The starting design was an 88-residue helical minibinder set against an ATP-dependent zinc protease from Cytophagia.

Target sequence: MFKKAITIGRADKVDLPDFMLFNIDAKVDSGAYTSAINCSKVKVKTVDGEKVLCFSIPGNRIHEKKARSFSTTNFVQKRIKSSNGSIEERYVIKTHIELFGHKILTEFSLSDRSKMKFPILLGRKLLRQGFVIDVRKKNLSFQKKHKNEDSSTLKK

Starting binder sequence: DKELDKLRDKILKIIVKILRKILANKKLARFLRKVFKRQGYDFNLFLNGVENEAASKGSPEERFKRVMDFLKEMAQIVVQDALDQARQ

Modelled complex:
Amino acid sequence: MFKKAITIGRADKVDLPDFMLFNIDAKVDSGAYTSAINCSKVKVKTVDGEKVLCFSIPGNRIHEKKARSFSTTNFVQKRIKSSNGSIEERYVIKTHIELFGHKILTEFSLSDRSKMKFPILLGRKLLRQGFVIDVRKKNLSFQKKHKNEDSSTLKK
Amino acid sequence: DKELDKLRDKILKIIVKILRKILANKKLARFLRKVFKRQGYDFNLFLNGVENEAASKGSPEERFKRVMDFLKEMAQIVVQDALDQARQ
């Protein structure tokens, strides 16, 4: 919980440092509770008696030519009831997100959202930690990051 | 310069090979996964990050710096866990 509320815009560029992914497009989605990472090839396999969650982030969603592949043994499966009453199961992981100079450990569900341009959606579970949304603005975290760099460079 | 960049790429390949050997050692990998998890991190994601960055097509200098910074963070996580365990 931040001492002072931090204003976040409708969209930003954020870091997932544990993935070595930086300046990744993200959209604020106050209609969702859990944040999401837009992935592909999500599956669980058994390696030496241990369940391993595998997934890829397509390169076009991170402005790269090649997809990046990941695996983890630290995940849970959650059931999500859709608006039409059907049940959808999604894998959920915990990882750090960095924005406004804060490194925050939070949950991300893994979803395939091929028709959305944002690889990351920021849900209320993250936002309730001290963010206020200003839908008129975007890239406030990204601008703060680069404004500090410009100020440091220009100082006599 | 080109010769320094060639060396950086060679070192990145060596680093990836070492990390793959660590992951292939079941006891060591299991131990490191527990260490990282206690500190709020995921060991597998860190290894995937290094492998993905080393294989990317960015500047060899930038890739090398990012991988080295990442390895330093991994070492700091291990050191911090050891300090926390000693205090208990």
């Amino acid at each position: 919980m931040f001492k002072k509320a931090i204003t976040i815009g409708r969209a930003d560029k954020v870091d997932l440092p544990d993935f070595m992914l930086f300046n990744i497009d993200a959209k604020v989605d106050s209609g969702a509770y859990t944040s999401a990472i837009n992935c592909s090839k999500v599956k669980v396999k058994t390696v030496d008696g241990e369940k391993v969650l595998c997934f890829s982030i397509p390169g076009n969603r991170i402005h790269e030519k090649k997809a990046r592949s990941f695996s983890t043994t630290n995940f849970v499966q959650k059931r999500i009831k859709s608006s039409n009453g059907s049940i959808e199961e999604r894998y959920v992981i915990k990882t750090h997100i960095e924005l406004f100079g804060h490194k925050i450990l939070t949950e991300f569900s893994l979803s395939d959202r091929s028709k959305m341009k944002f690889p990351i959606l920021l849900g209320r579970k993250l936002l309730r930690q001290g963010f206020v949304i200003d839908v008129r603005k975007k890239n406030l975290s990204f601008q703060k990051k680069h404004k500090n760099e410009d100020s440091s460079t220009l100082k006599k | 310069d080109k010769e320094l960049d060639k060396l950086r790429d060679k070192i990145l390949k060596i680093i990836v090979k070492i990390l793959r050997k660590i992951l292939a050692n079941k006891k060591l990998a299991r131990f490191l996964r527990k260490v990282f998890k206690r500190q709020g991190y995921d060991f597998n994601l860190f290894l995937n990050g290094v492998e993905n960055e080393a294989a990317s097509k960015g500047s060899p200098e930038e890739r090398f710096k990012r991988v080295m910074d990442f390895l330093k963070e991994m070492a700091q996580i291990v050191v911090q866990d050891a300090l926390d365990q000693a205090r208990q």

The binder's third helix lay along the target strand running from Arg68 to Thr72 and reached a neighbouring patch formed by target Asp18, Phe19 and Met20. The second and fourth helices, and the loop leading into the third, supplied flanking contacts. All structures and effects on binding described here are computed estimates, presumably reasonable, but not measurements.

## Round 1: position 56

Serine 56 to proline: predicted binding deteriorated sharply against the parent, the best design so far and here the starting one. Binder Ser56 sat in the loop after the third helix, just grazing target Arg68. The variant could not be placed reliably on the target. Since proline restricts the backbone and removes its amide hydrogen, a distorted loop seemed a likelier cause than the loss of so slight a contact. Serine stayed.

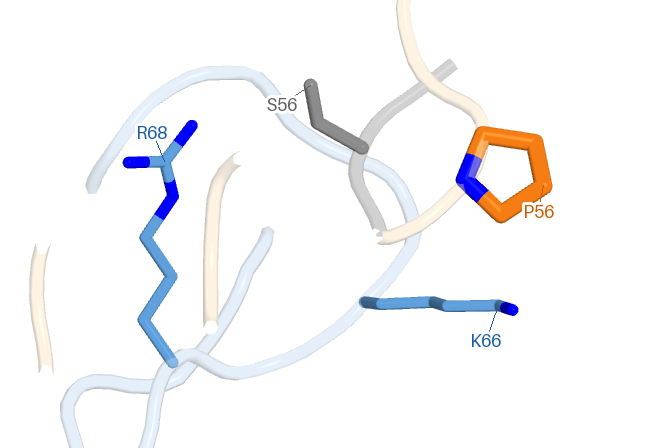
Serine 56 to proline, laid onto the parent's pose near target Lys66 and Arg68, with the old side chain gray, the new one orange and target residues blue. These views use one predicted model apiece and draw its polar contacts as dashes; the text counts only contacts that most of the models share.

## Round 2: position 53

Glutamate 53 to aspartate left predicted affinity greatly diminished. From the third helix, binder Glu53 had packed against target Met20 and formed a salt bridge with target Arg68. No dependable pose emerged for the variant. Aspartate keeps the charge but is one methylene shorter and less suited to a helix, so reach or helix stability may have suffered. The substitution was dropped.

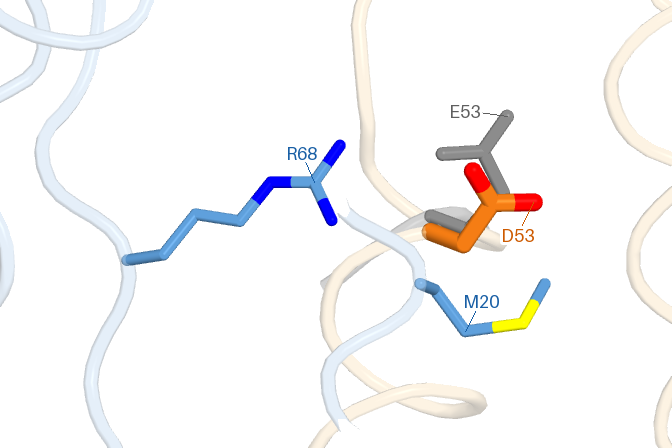
Glutamate 53 to aspartate, beside target Met20 and Arg68.

## Round 3: position 42

With aspartate 42 to arginine, modelled binding came out far weaker than for the parent. Asp42, in the binder loop before the third helix, had hydrogen-bonded to target Thr72 and Asn74. The variant's placement was uncertain, but a long, positive side chain would be a poor replacement for a short hydrogen-bond acceptor. Aspartate was kept.

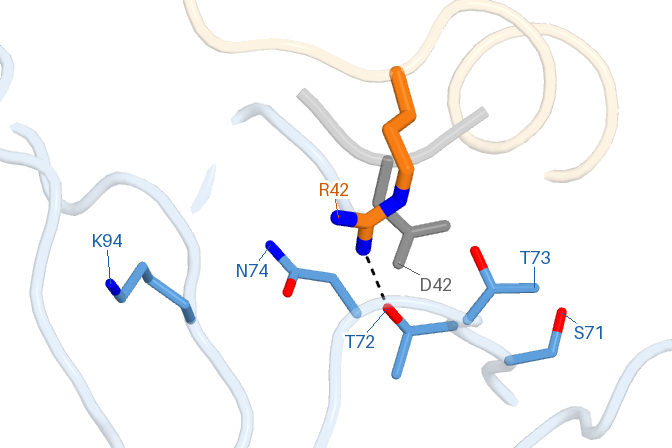
Aspartate 42 to arginine, with target Ser71, Thr72, Thr73, Asn74 and Lys94.

## Round 4: positions 48 and 66

Asparagine 48 to leucine, with arginine 66 to lysine: computed binding fell steeply, and the parent stood. On the third helix, binder Asn48 had rested against target Phe70 and hydrogen-bonded to the backbone of target Ser71. Binder Arg66, on the fourth, only brushed target Met20. Leucine's side chain cannot form that hydrogen bond, but with two substitutions and no trustworthy pose, the loss could not be assigned to either.

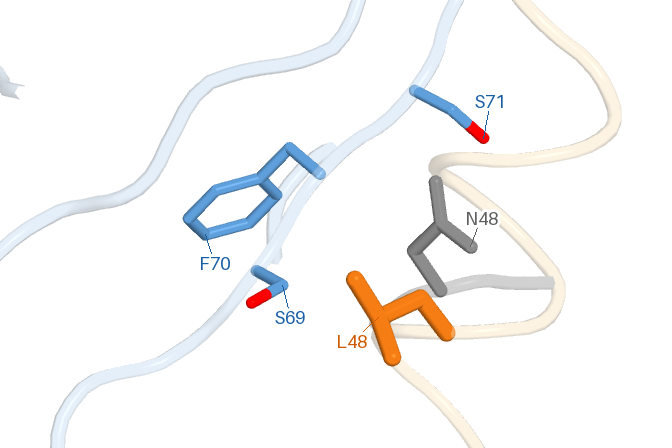
Asparagine 48 to leucine, against target Ser69, Phe70 and Ser71.

## Round 5: position 33

After arginine 33 to lysine, predicted affinity was retained. Arg33, on the binder's second helix, lightly touched target Glu50 and Thr73, while the shorter lysine made no lasting contact. Such marginal contacts apparently contributed little, and the parent was unchanged.

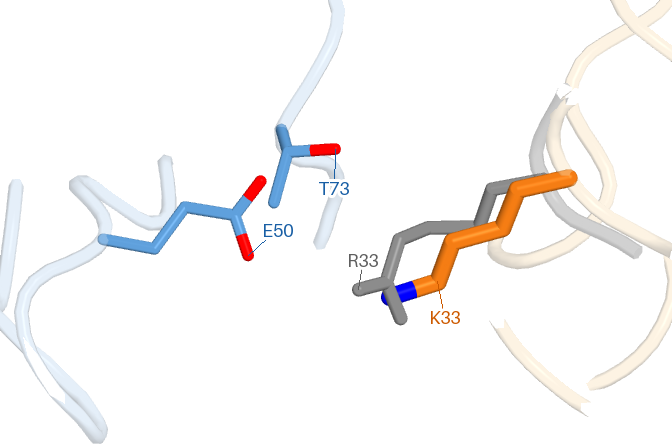
Arginine 33 to lysine, near target Glu50 and Thr73.

## Round 6: positions 45 and 57

With leucine 45 to isoleucine and lysine 57 to glutamine, predicted binding came out far stronger than for the parent. Leu45, on the binder's third helix, had packed against target Phe19 and Phe70. Isoleucine kept both and added target Asp18, Phe55 and Thr72. In the following binder loop, Lys57 had no stable partner, whereas glutamine just reached target Glu64 and Lys65.

Isoleucine is the same size as leucine but branches closer to the backbone, and its wider contacts suggested a better fit to this aromatic patch. Removing a positive charge near target Lys65 may also have helped. Neither substitution was tested alone, and both passed into the new parent.

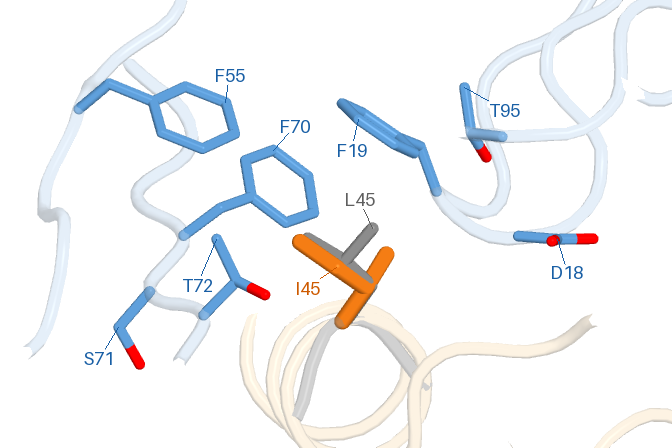
Leucine 45 to isoleucine, among target residues including Asp18, Phe19, Phe55, Phe70 and Thr72.

## Round 7: position 30

Arginine 30 to lysine: modelled binding held steady. Neither side chain engaged the target consistently from this position on the binder's second helix, and the charge was preserved. The substitution was not carried forward.

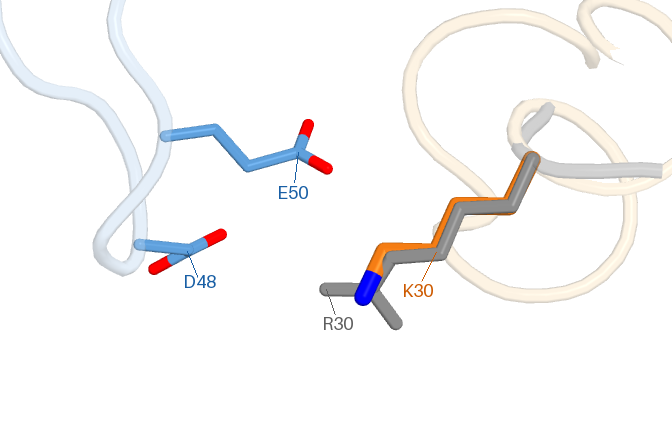
Arginine 30 to lysine, with target Asp48 and Glu50.

## Round 8: positions 37 and 70

Lysine 37 to arginine, together with phenylalanine 70 to alanine, left expected affinity about where it was. On the second helix, binder Arg37 kept lysine's packing against target Asn74 and added a hydrogen bond to it, while binder Asp42 lost its own bond to that residue. On the fourth helix, binder Phe70 had covered target Asp18 and Met20, and alanine reached only Met20. Either the ring mattered little or gains and losses cancelled. Neither substitution was kept.

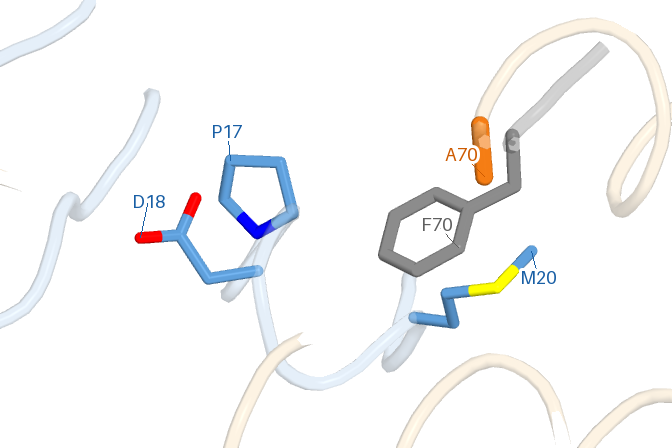
Binder phenylalanine 70 to alanine, facing target Pro17, Asp18 and Met20.

## Round 9: position 70

With phenylalanine 70 to methionine, computed binding came out about equal to the parent's. The flexible, nonpolar methionine packed against target Asp18 and Met20 as the ring had, suggesting that aromaticity was unnecessary here. Elsewhere, binder Tyr41 lost its hydrogen bond to target Lys103 at no evident cost. Phenylalanine remained.

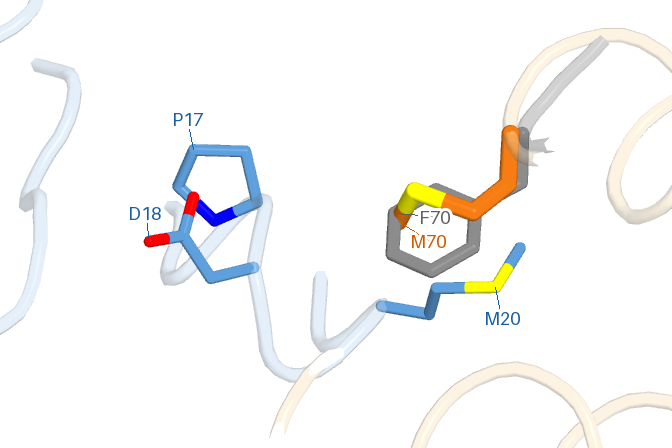
Binder phenylalanine 70 to methionine, beside target Pro17, Asp18 and Met20.

## Round 10: position 46

Phenylalanine 46 to methionine: predicted binding improved over the parent. Both side chains packed against target Asp18 from the binder's third helix, and the salt bridge between binder Glu73 and target Lys103 disappeared, so the contacts did not explain the gain. Possibly a slimmer, more flexible chain settled more easily beside the aspartate. Met46 joined Ile45 and Gln57 in the new parent.

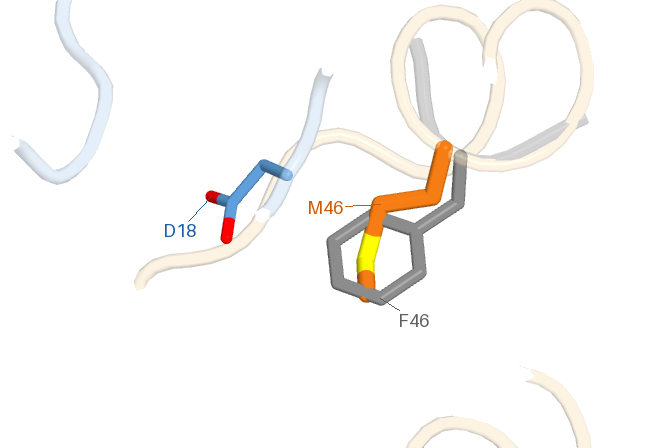
Phenylalanine 46 to methionine, against target Asp18.

## Round 11: positions 37 and 40

After lysine 37 to histidine and glycine 40 to tyrosine, modelled affinity was retained. Binder Lys37 had packed against target Asn74, which histidine scarcely reached. In the binder loop, Gly40 had skimmed target His96 and Leu105, and tyrosine now lay against that leucine. The added packing may have offset the weakened contact, or both may have been minor. The parent was kept.

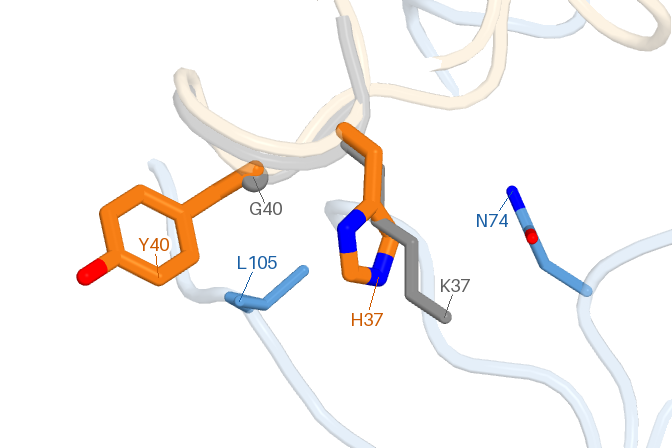
Glycine 40 to tyrosine and lysine 37 to histidine, with target Asn74 and Leu105.

## Round 12: position 70

With phenylalanine 70 to methionine, now alongside binder Met46, predicted binding again came out level with the parent's. Packing against target Asp18 and Met20 persisted, and binder Glu73 regained its salt bridge with target Lys103. Its return brought no clear benefit, which suggested that this ion pair contributed little. The substitution was set aside.

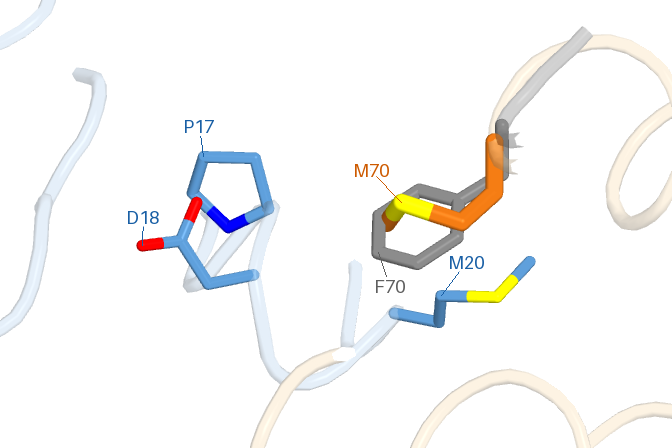
Binder phenylalanine 70 to methionine, near target Pro17, Asp18 and Met20.

## Round 13: positions 53 and 56

Glutamate 53 to leucine, with serine 56 to aspartate: computed binding deteriorated. Binder Leu53 still packed against target Met20 but could not pair with target Arg68. Binder Asp56 took over that salt bridge, at the price of lying near the like charge of target Glu64.

Elsewhere, binder Arg66 gained packing against target Phe22, and binder Glu73 paired with target Lys103. However, binder Lys26 lost its salt bridge to target Asp48, and binder Ile45 its packing against target Phe70. Moving the acid may thus have introduced repulsion and shifted the interface. Both substitutions were discarded.

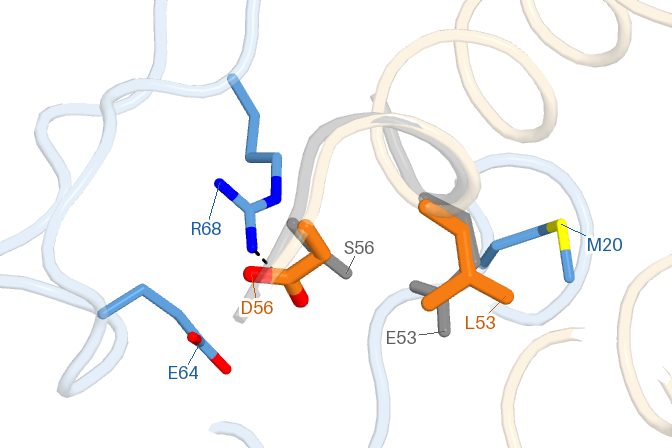
Glutamate 53 to leucine and serine 56 to aspartate, with target Met20, Glu64 and Arg68.

## Round 14: position 33

Arginine 33 to methionine left predicted affinity essentially unchanged. In this parent, binder Arg33 formed a salt bridge with target Glu50 and packed against target Thr73, whereas the uncharged methionine only grazed Thr73. Binder Lys26 also lost packing against target Asp48, and binder Asn48 a hydrogen bond to target Ser71. The contacts did not explain this tolerance, though polar interactions often yield little once the cost of displacing water is paid. Arginine stayed.

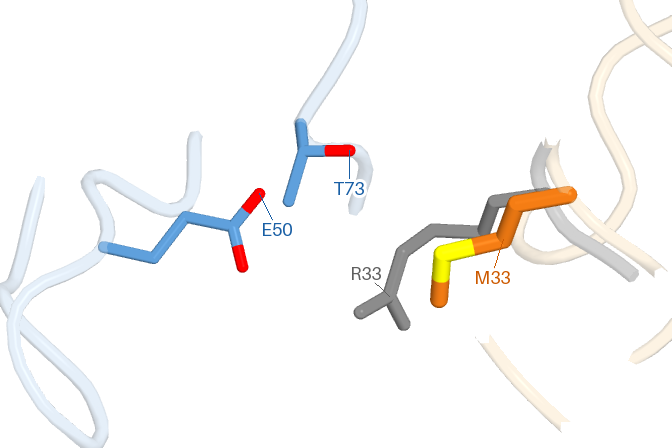
Arginine 33 to methionine, beside target Glu50 and Thr73.

## Round 15: position 48

With asparagine 48 to methionine, modelled binding came out about equal to the parent's. Methionine gave up asparagine's hydrogen bonds to target Ser71, kept the packing against target Phe70 and extended it to target Ser69. Those bonds therefore appeared replaceable, and their loss alone was unlikely to explain round 4, where leucine's branched shape or the accompanying substitution could have been responsible. The parent kept Asn48.

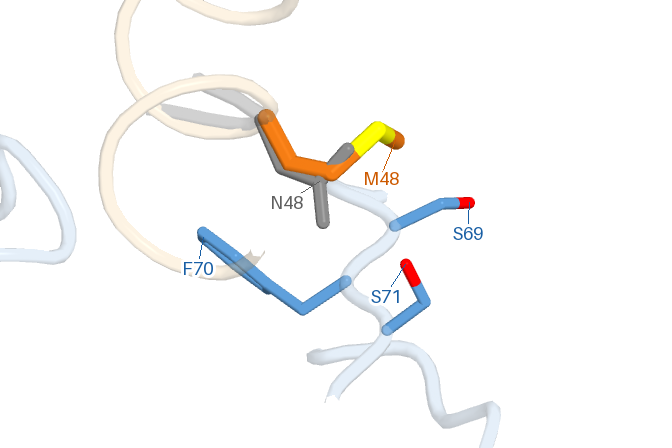
Asparagine 48 to methionine, along target Ser69, Phe70 and Ser71.

## Round 16: positions 45 and 50

After isoleucine 45 to tyrosine and valine 50 to tryptophan, expected affinity was greatly diminished. Binder Ile45 had nestled against the target's aromatic patch, while Val50, on the same helix, lay at the fringe of target Met20. The variant found no convincing placement. Crowding by one or both larger rings was plausible, but their effects could not be separated. Neither was carried forward.

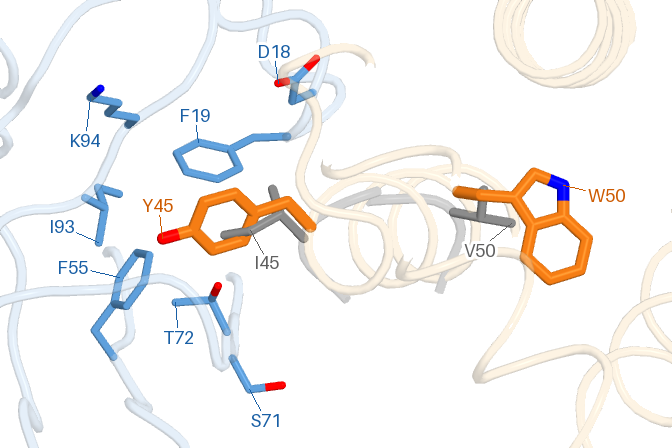
Isoleucine 45 to tyrosine and valine 50 to tryptophan, with target residues including Asp18, Phe19, Phe55 and Thr72.

## Round 17: positions 70 and 75

Phenylalanine 70 to lysine, with alanine 75 to methionine: predicted binding held steady. Binder Lys70 kept the packing against target Met20, lost that against target Asp18 and hydrogen-bonded to the backbone of target Pro17, as suits a hydrocarbon chain with a polar tip. Position 75, also on the fourth helix, made no persistent contact before or after.

Binder Val50 gained packing against target Met20, and binder Glu73 paired with target Lys103 while approaching the like charge of target Asp18. Binder Lys26 lost its salt bridge to target Asp48, and binder Ile45 its packing against target Phe70. These changes seemed to balance, and the parent stood.

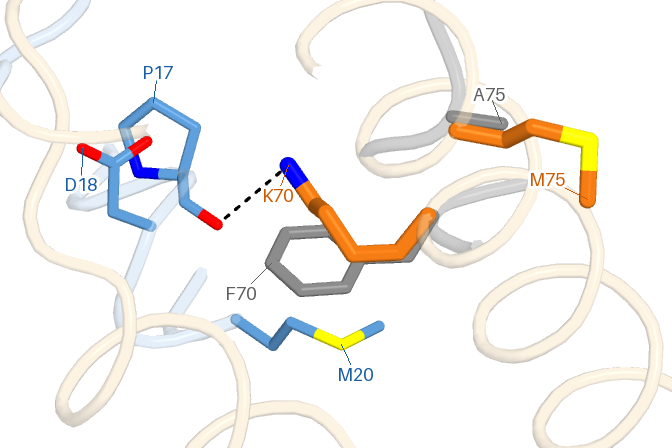
Binder phenylalanine 70 to lysine and alanine 75 to methionine, with target Pro17, Asp18 and Met20.

## Round 18: position 57

With glutamine 57 to tyrosine, computed affinity stayed close to the parent's. Binder Gln57 packed against target Lys65 in this parent, and tyrosine extended the contact to target Lys66. More contact with flexible loop lysines apparently added little, and glutamine was kept.

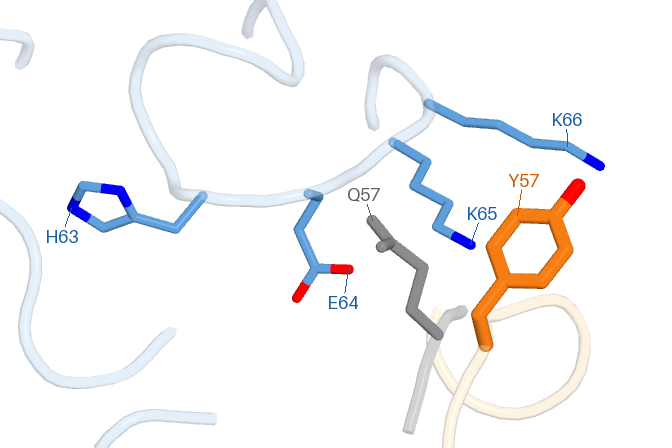
Glutamine 57 to tyrosine, beside target His63, Glu64, Lys65 and Lys66.

## The resulting design and the target's preferences

The best design was the parent established in round 10, carrying leucine 45 to isoleucine, phenylalanine 46 to methionine and lysine 57 to glutamine. It was predicted to bind far more strongly than the starting design, with a confidently modelled interface.

Final binder sequence: DKELDKLRDKILKIIVKILRKILANKKLARFLRKVFKRQGYDFNIMLNGVENEAASQGSPEERFKRVMDFLKEMAQIVVQDALDQARQ

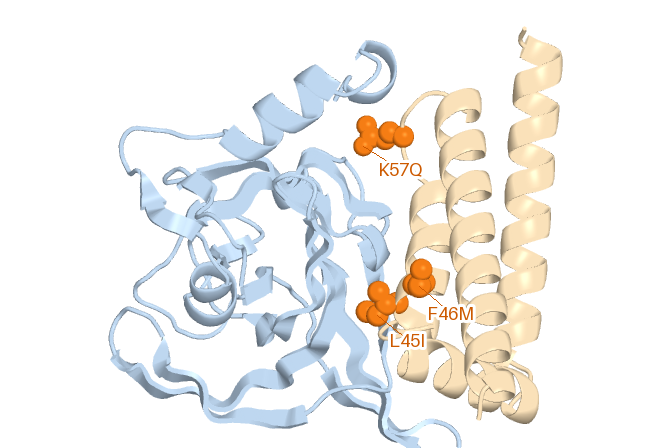
The final complex, with the target pale blue, the binder pale orange and the side chains that differ from the start as orange spheres.

The predictions favored an interface built on the binder's third helix and the loop before it. Isoleucine at 45 met target Phe19, Phe55 and Phe70, although it shared the credit with glutamine at 57, and methionine was preferred to phenylalanine at 46, beside target Asp18. Around this centre, the predictions favored keeping a short acceptor at 42 for target Thr72 and Asn74, and a full-length glutamate at 53 for target Met20 and Arg68. Binder Lys26, Tyr41 and Asn52 also made contacts, but were never varied.

Position 48 accepted asparagine or methionine, both packing against target Phe70. Binder positions 30, 33, 37, 40, 70 and 75 tolerated the substitutions tried without predicted gain, as did 57 when glutamine became tyrosine. The predictions argued against proline at 56, arginine at 42, and shortening the acid at 53 or moving it to 56. They also disfavored two combinations tested only as pairs: leucine at 48 with lysine at 66, and large aromatic side chains at 45 and 50.